The target is an SRPBCC domain-containing protein from Sphingomonas koreensis.

Target sequence: MIAAENEIAIPARPEAVWEVLLDFERYPSWHPFIELVGDPSLGAKIEYRYTGKMLGMGRLRKMHSFARITALAAPIEFAWRMSMGSFLFRIDESYRLERHPTGTRLAHRVEYRGVVARLWRAGITSRAHVMICETDTALRARFVKRPPPRKRGRR

Starting binder sequence: MSFLKDLFKFFKLNDDVSEEDAEESYEFVVSQLKEFKSKGLDDKTIEEKFNSDVKKFKEFGGSLEGSSKVKKALDLMYKAYKEAINE

The predicted pose of the binder on its target:
């Protein structure tokens, strides 16, 4: 199985983090890679749009696929599954939120299965962890007070 | 399918198909067959899904069609399917 995981501390309650994760309309303002379109309900078919900025695929910003929401247990677990065919390729992506006195521990996991994933395993394994880490950092940034712009002394 | 084609053109194709690649690809086909049967899909519907996937995979790997890796991947899919339906 090809998988990547990340855990990050977010200085906000799980309910606040959950609200950002389910607000698909706001994804373009924070998510570095994807947009989601559709009803955030269990079993819903949603549109998955890949922007491609991180992979250098700027011309692919409007490319579409579909996913289904596979877990929606507020404010604890949100997951979706994107498939190509029935036997070729599957991505399972999940967030789990755990309440802590200082905020939330977010656990983020992505899994890749199928012959298509195995043919590109080296490329996927070299990129998958970076992508979820950048996603999680961008998510946390929604709750962290932005520091003043740092003055550059010299170059 | 075109979304993933575009995404994967930046990923390097593996130099070979390892034993682990073959085993995990086989296990995924078997697991999907079991899931479809448990949901009540009949053999004809499942076969249509498999044949559609083989067609999609050939289209996806069109420029790679002469590659030994694409041929090996197709053989793995057929082997897994045949073994799973003949249990």
């Amino acid at each position: 199985m090809i998988a990547a995981e990340n855990e990050i501390a977010i200085p906000a309650r799980p309910e606040a983090v959950w609200e950002v994760l389910l607000d698909f309309e706001r994804y373009p303002s924070w998510h570095p890679f994807i947009e989601l379109v559709g009803d955030p309900s269990l079993g819903a078919k949603i549109e998955y749009r890949y922007t491609g900025k991180m992979l250098g695929m700027g011309r692919l910003r409007k490319m579409h696929s579909f996913a289904r929401i596979t877990a929606l247990a507020a404010p604890i677990e949100f997951a979706w599954r994107m498939s190509m065919g029935s036997f070729l390729f599957r991505i399972d992506e999940s967030y789990r939120l755990e309440r802590h006195p200082t905020g939330t521990r977010l656990a983020h996991r992505v899994e890749y299965r199928g012959v298509v994933a195995r043919l590109w395993r080296a490329g996927i394994t070299s990129r998958a962890h970076v992508m979820i880490c950048e996603t999680d950092t961008a998510l946390r940034a929604r709750f962290v007070k932005r520091p003043p712009p740092r003055k550059r002394g010299r170059r | 399918m075109s979304f993933l084609k575009d995404l994967f053109k930046f990923f390097k194709l593996n130099d070979d198909v390892s034993e682990e690649d073959a085993e995990e690809s086989y296990e995924f086909v078997v697991s999907q067959l079991k899931e479809f049967k448990s949901k009540g899909l009949d053999d004809k519907t499942i076969e249509e899904k498999f044949n559609s996937d083989v067609k999609k995979f050939k289209e996806f790997g069109g420029s790679l069609e002469g590659s030994s890796k694409v041929k090996k991947a197709l053989d793995l899919m057929y082997k897994a399917y045949k073994e799973a339906i003949n249990e």

Every structure here is a computed model, and every verdict on binding is a prediction drawn from such models, not a measurement.

## Step 1: F10Y, F36A, M77F

How does the starting binder respond to F10Y, F36A and M77F together?

It underperforms by a wide margin in silico. In helix 1, Y10 loses the contact phenylalanine made with target M57. In helix 2, A36 no longer reaches target S86 and F87, and in helix 4, F77 keeps target V115 but loses L88. Lost nonpolar contact is a likely cause, though no single mutation can be blamed.

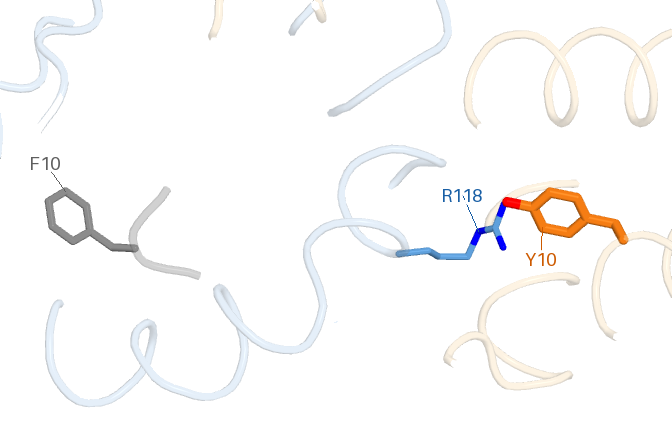
F10Y is shown near target R118, with the old binder laid onto the new pose, the old side chain gray, the new one orange and the target blue. Throughout, dashed lines are the polar contacts of just the one model drawn; the text follows the consensus of the predictions, so the two can differ.

## Step 2: F3W, F10E, D21N

What happens when the starting binder takes F3W, F10E and D21N?

Predicted binding is reduced. W3 trades target Y50 and M82 for M84, while E10 puts a charge against the nonpolar target M57. Neutral N21 hydrogen-bonds to target R118 but lacks the aspartate's salt bridges to R118 and R121. Any of these could contribute, and the starting binder remains the working design.

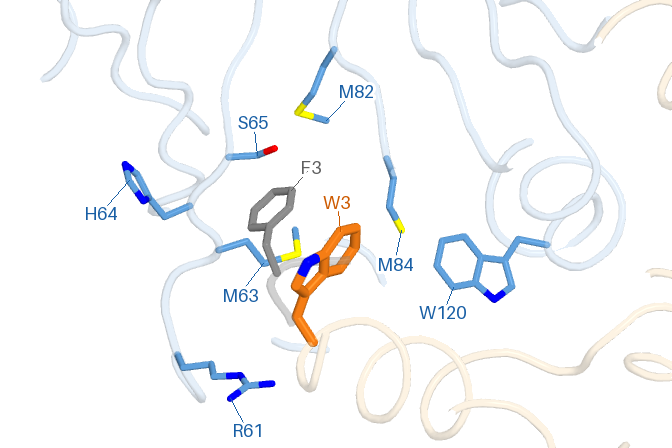
F3W is shown with target residues including M63, M82 and M84.

## Step 3: S2D, L4W, S25G

What do S2D, L4W and S25G do to the working design?

The variant outperforms it in silico and becomes the new working design. In helix 1, L4 touched target M84 and F89, and the broad ring of W4 also reaches M82, S83 and I91. D2 has no lasting contact, and G25 only grazes target V115, against which serine rested. Fuller coverage of a hydrophobic patch by W4 is the likeliest explanation, although the mutation is not tested alone.

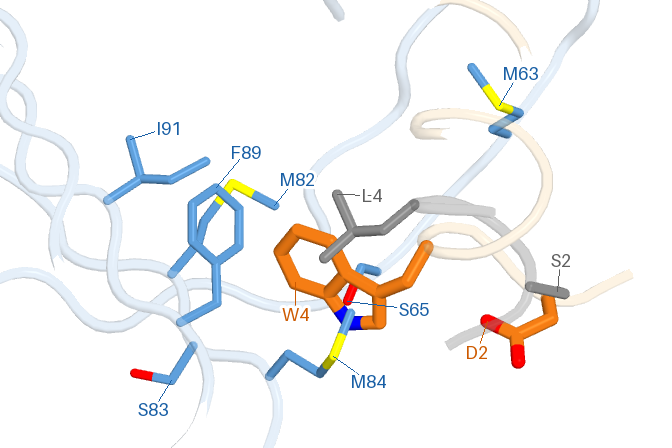
L4W and S2D are shown with target residues including M82, M84, F89 and I91.

## Step 4: D53T

How does D53T, in helix 3, fare?

It is a much poorer predicted binder. D53 accepts hydrogen bonds from the backbone of target S86 and F87. T53 sits against the same loop but keeps only the bond to S86, suggesting that this short, neutral side chain cannot anchor the loop as a carboxylate does.

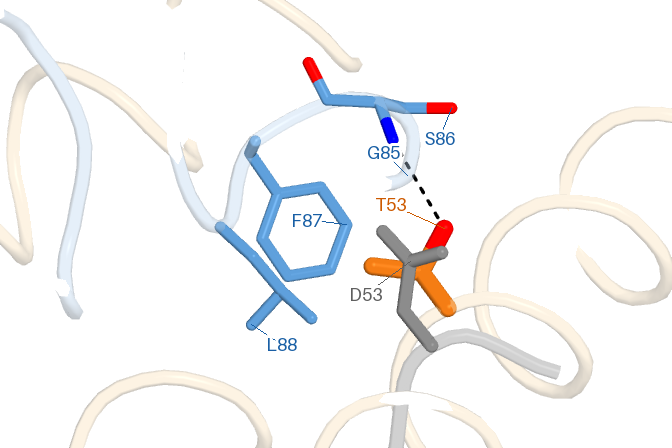
D53T is shown with target G85, S86, F87 and L88.

## Step 5: F11Y, E24D, M77K

What follows from combining F11Y, E24D and M77K?

Predicted binding is sharply reduced. Y11, in the loop after helix 1, loses contact with target I124 and the backbone hydrogen bond to W120. D24 preserves the salt bridge to target R118. K77 gives up target V115 and brings a charge beside F87 and L88. Added polarity at nonpolar sites may be the cost.

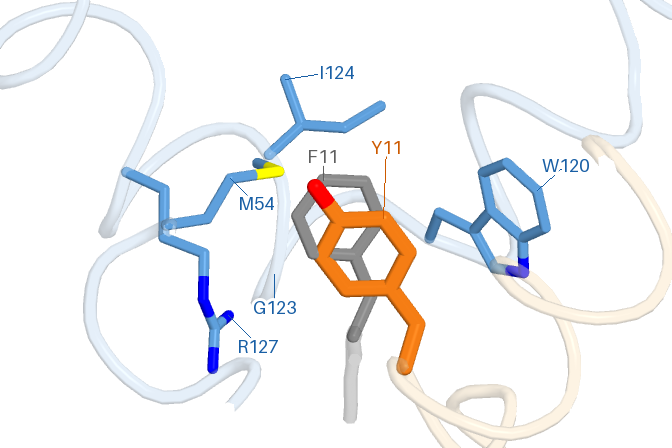
F11Y is shown with target residues including W120, G123, I124 and R127.

## Step 6: D15Y

Loop residue D15 makes no consistent contact with the target, so what does D15Y do?

It underperforms badly in silico. Y15 only brushes target L119, while binder F11 loses its backbone hydrogen bond to target W120 and binder N14 its bond to the backbone of target R118. The aspartate may help shape the loop that positions these neighbors.

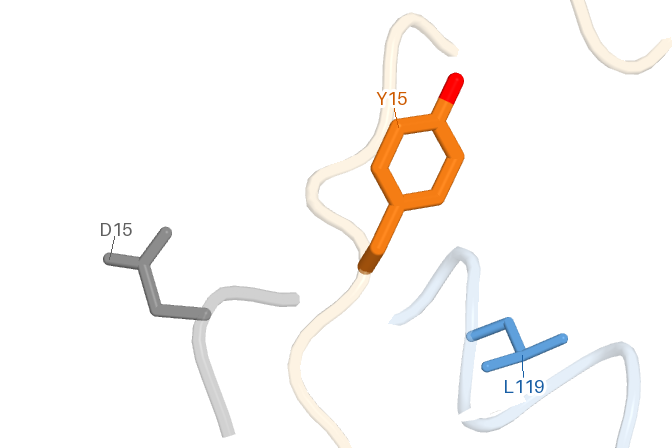
D15Y is shown near target L119, with the old binder laid onto the new pose.

## Step 7: W4M, E20Q, F50L

Where do W4M, E20Q and F50L leave the design?

They leave it a far poorer predicted binder. Of the target patch that W4 covered, M4 retains only M84. Q20 loses a marginal contact with target R118, and L50 meets target F87 as phenylalanine did. The shrunken footprint at position 4 is the clearest suspect.

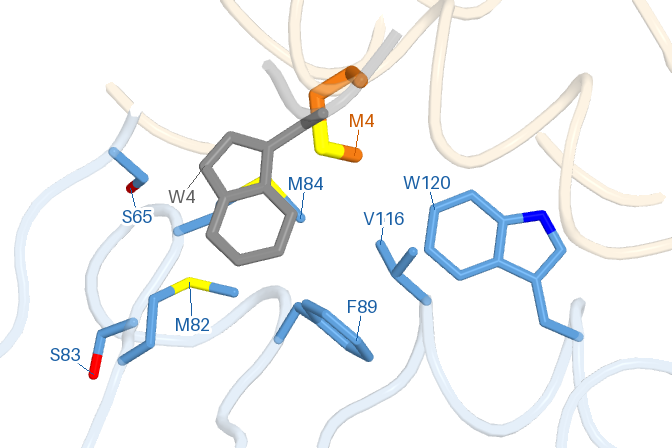
W4M is shown with target residues including M82, S83, M84 and F89.

## Step 8: W4A, K12L, F28I

What is the effect of W4A, K12L and F28I?

Predicted binding is greatly reduced, and the binder shifts on the target. A4 loses the tryptophan's contacts altogether, while L12 settles against target W120. I28 keeps target G114 and gains R118 but leaves F87, R90 and R113. Removing large rings from two helices plausibly lets the binder slip.

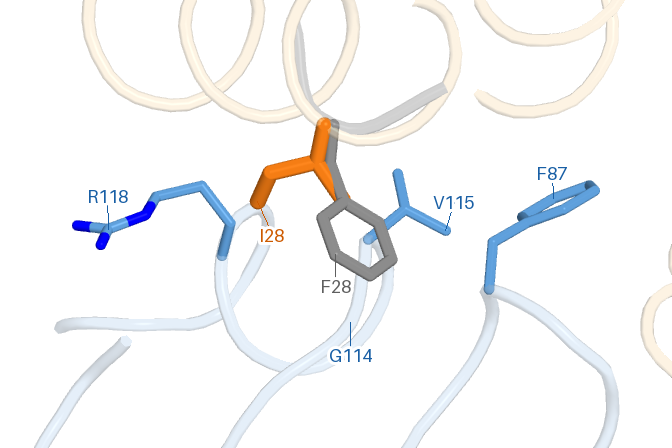
F28I is shown with target F87, G114, V115 and R118, with the old binder laid onto the new pose.

## Step 9: D53N

How does D53N compare with the working design?

It falls far behind in silico. N53 keeps the hydrogen bonds to the backbone of target S86 and F87 and adds another to S86, so local contacts do not explain the result. Farther away, binder F11 and N14 lose hydrogen bonds to target W120 and R118. Since neutral threonine also fares poorly, the negative charge itself may matter.

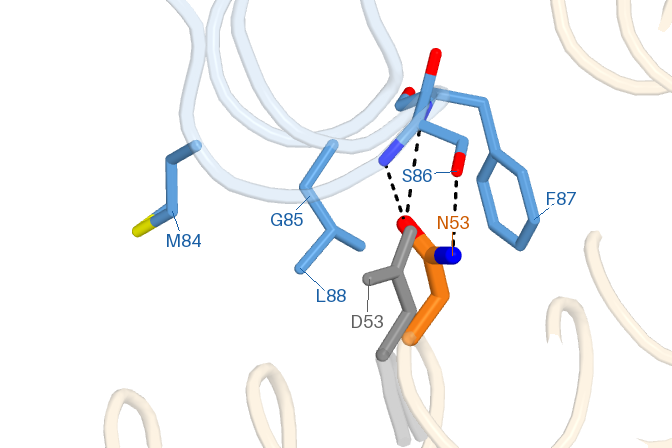
D53N is shown with target M84, G85, S86, F87 and L88.

## Step 10: K12I

What does the loop mutation K12I do by itself?

The variant is a poorer predicted binder. K12 only skims target W120 and G123, and I12 makes no stable contact. Binder F11 loses its backbone hydrogen bond to target W120, and N14 no longer leans on target L119. A hydrophobic replacement may disturb this loop.

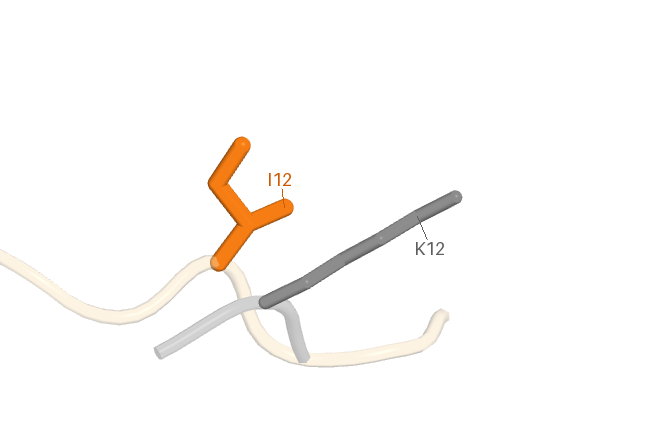
K12I is shown with no target residue close enough to be drawn.

## Step 11: F57Y

What comes of F57Y in helix 3?

Predicted binding is essentially unchanged. Y57 lies against target L88, V116 and L119, just as F57 does. The ring appears to do the work, with the hydroxyl tolerated. The working design keeps phenylalanine.

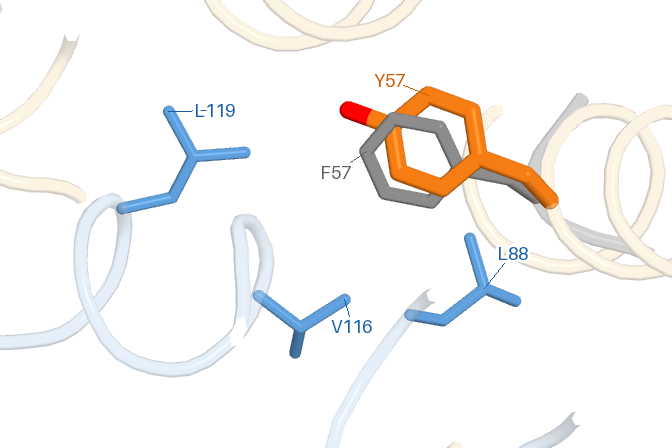
F57Y is shown with target L88, V116 and L119.

## Step 12: L13M

How does the loop mutation L13M turn out?

Predicted binding is improved, and M13 is carried forward. Both leucine and methionine contact target L119 and W120, and elsewhere binder E35 gains a salt bridge to target R90. Flexible methionine may fit the hydrophobic surface more snugly, but the contacts do not establish why.

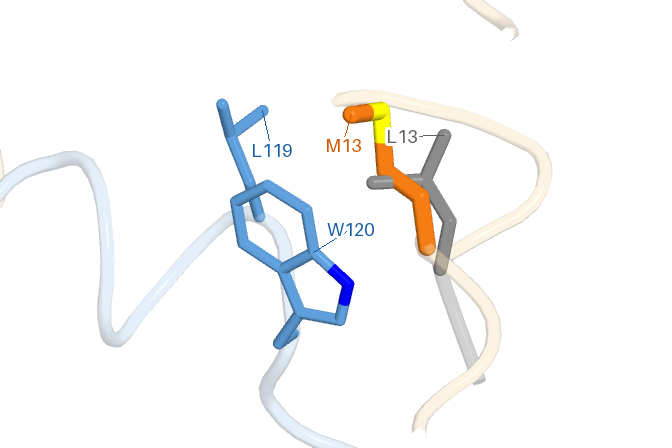
L13M is shown with target L119 and W120.

## Step 13: D6E, D15Y, D53N

What happens with D6E, D15Y and D53N together?

The variant strongly underperforms in silico. E6 loses the aspartate's contact with target M63, Y15 rests on target L119, and N53 retains the backbone hydrogen bonds to target S86 and F87. Binder W4 also loses target M82 and S83. The result agrees with the separate steps for D15Y and D53N, leaving the effect of D6E unknown.

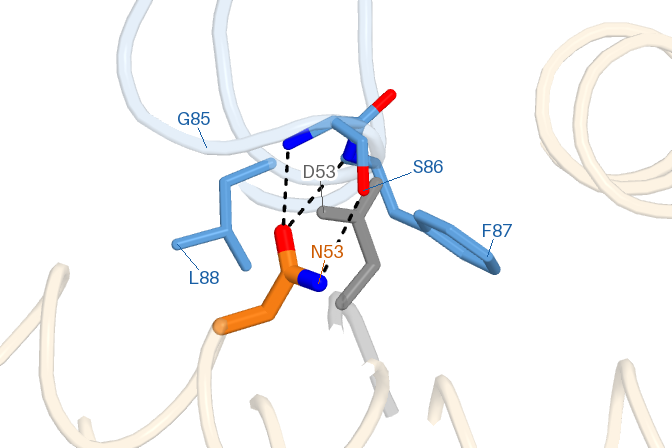
D53N is shown with target G85, S86, F87 and L88.

## Step 14: Q32E

How does Q32E, in helix 2, change the prediction?

Predicted binding is much reduced. Q32 hydrogen-bonds to target R90 and the backbone of S86. E32 forms a salt bridge with R90 but loses the backbone bond, and binder E35 loses its own bridge to R90. The site seems to prefer an amide, which can both donate and accept hydrogen bonds.

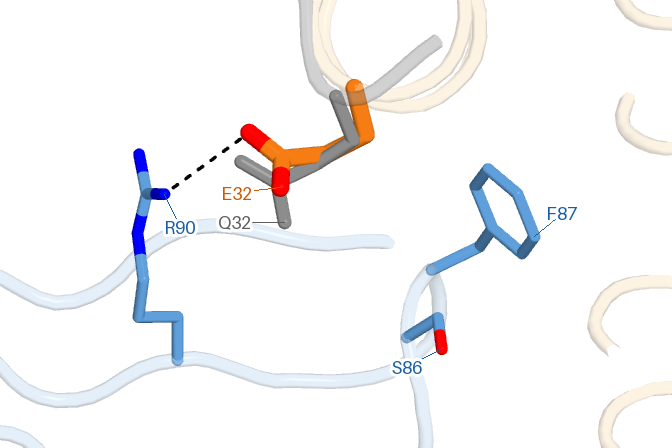
Q32E is shown with target S86, F87 and R90.

## Step 15: K12I, D15Y, V17I

What do the loop mutations K12I, D15Y and V17I do together?

They yield a far poorer predicted binder. I17 meets target L119 more fully than valine did, but I12 only grazes target G123 and Y15 finds no regular partner. Binder F11 loses its backbone hydrogen bond to target W120, as it does with K12I or D15Y alone, again suggesting a disturbed loop.

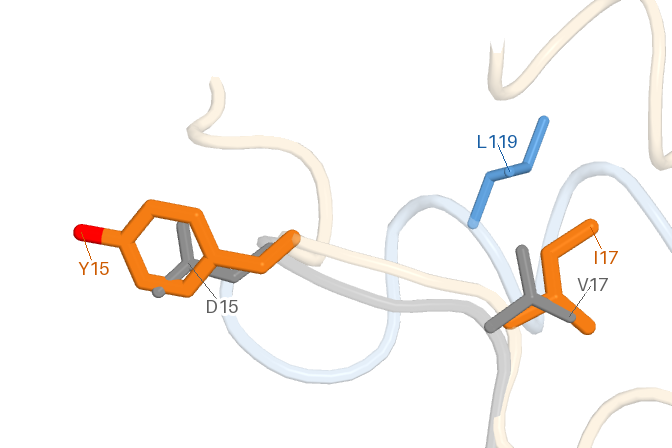
V17I and D15Y are shown with target L119.

## What the target wants

The best design overall carries S2D, L4W, S25G and L13M. It outperforms the starting binder in silico, with a confidently predicted interface.

Final binder sequence: MDFWKDLFKFFKMNDDVSEEDAEEGYEFVVSQLKEFKSKGLDDKTIEEKFNSDVKKFKEFGGSLEGSSKVKKALDLMYKAYKEAINE

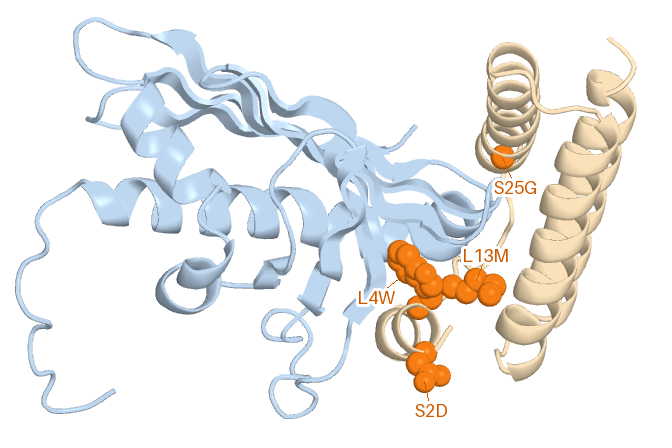
The final complex is shown with the target pale blue, the binder pale orange and the side chains that differ from the start as orange spheres.

The predictions favor large nonpolar side chains on the target's hydrophobic surfaces. Binder W4 covers target M82, M84, F89 and I91, with binder F3 alongside on target Y50 and M63. Binder F11 and M13 meet target W120, and binder F28, F36 and F50 surround target F87. At binder position 57, phenylalanine and tyrosine serve about equally.

The favored polar residues are specific: binder D53 and Q32 for the target loop around S86, and binder N14 for the target backbone near R118. Binder D21 and E24 supply acidic partners for target R118, although neither is tested alone.

The models argue against neutralizing binder D53, charging Q32, or replacing K12 with isoleucine or D15 with tyrosine, even though those loop residues hardly meet the target. On evidence from combined mutations only, they also disfavor shrinking the aromatic side chains and adding polarity at nonpolar contacts.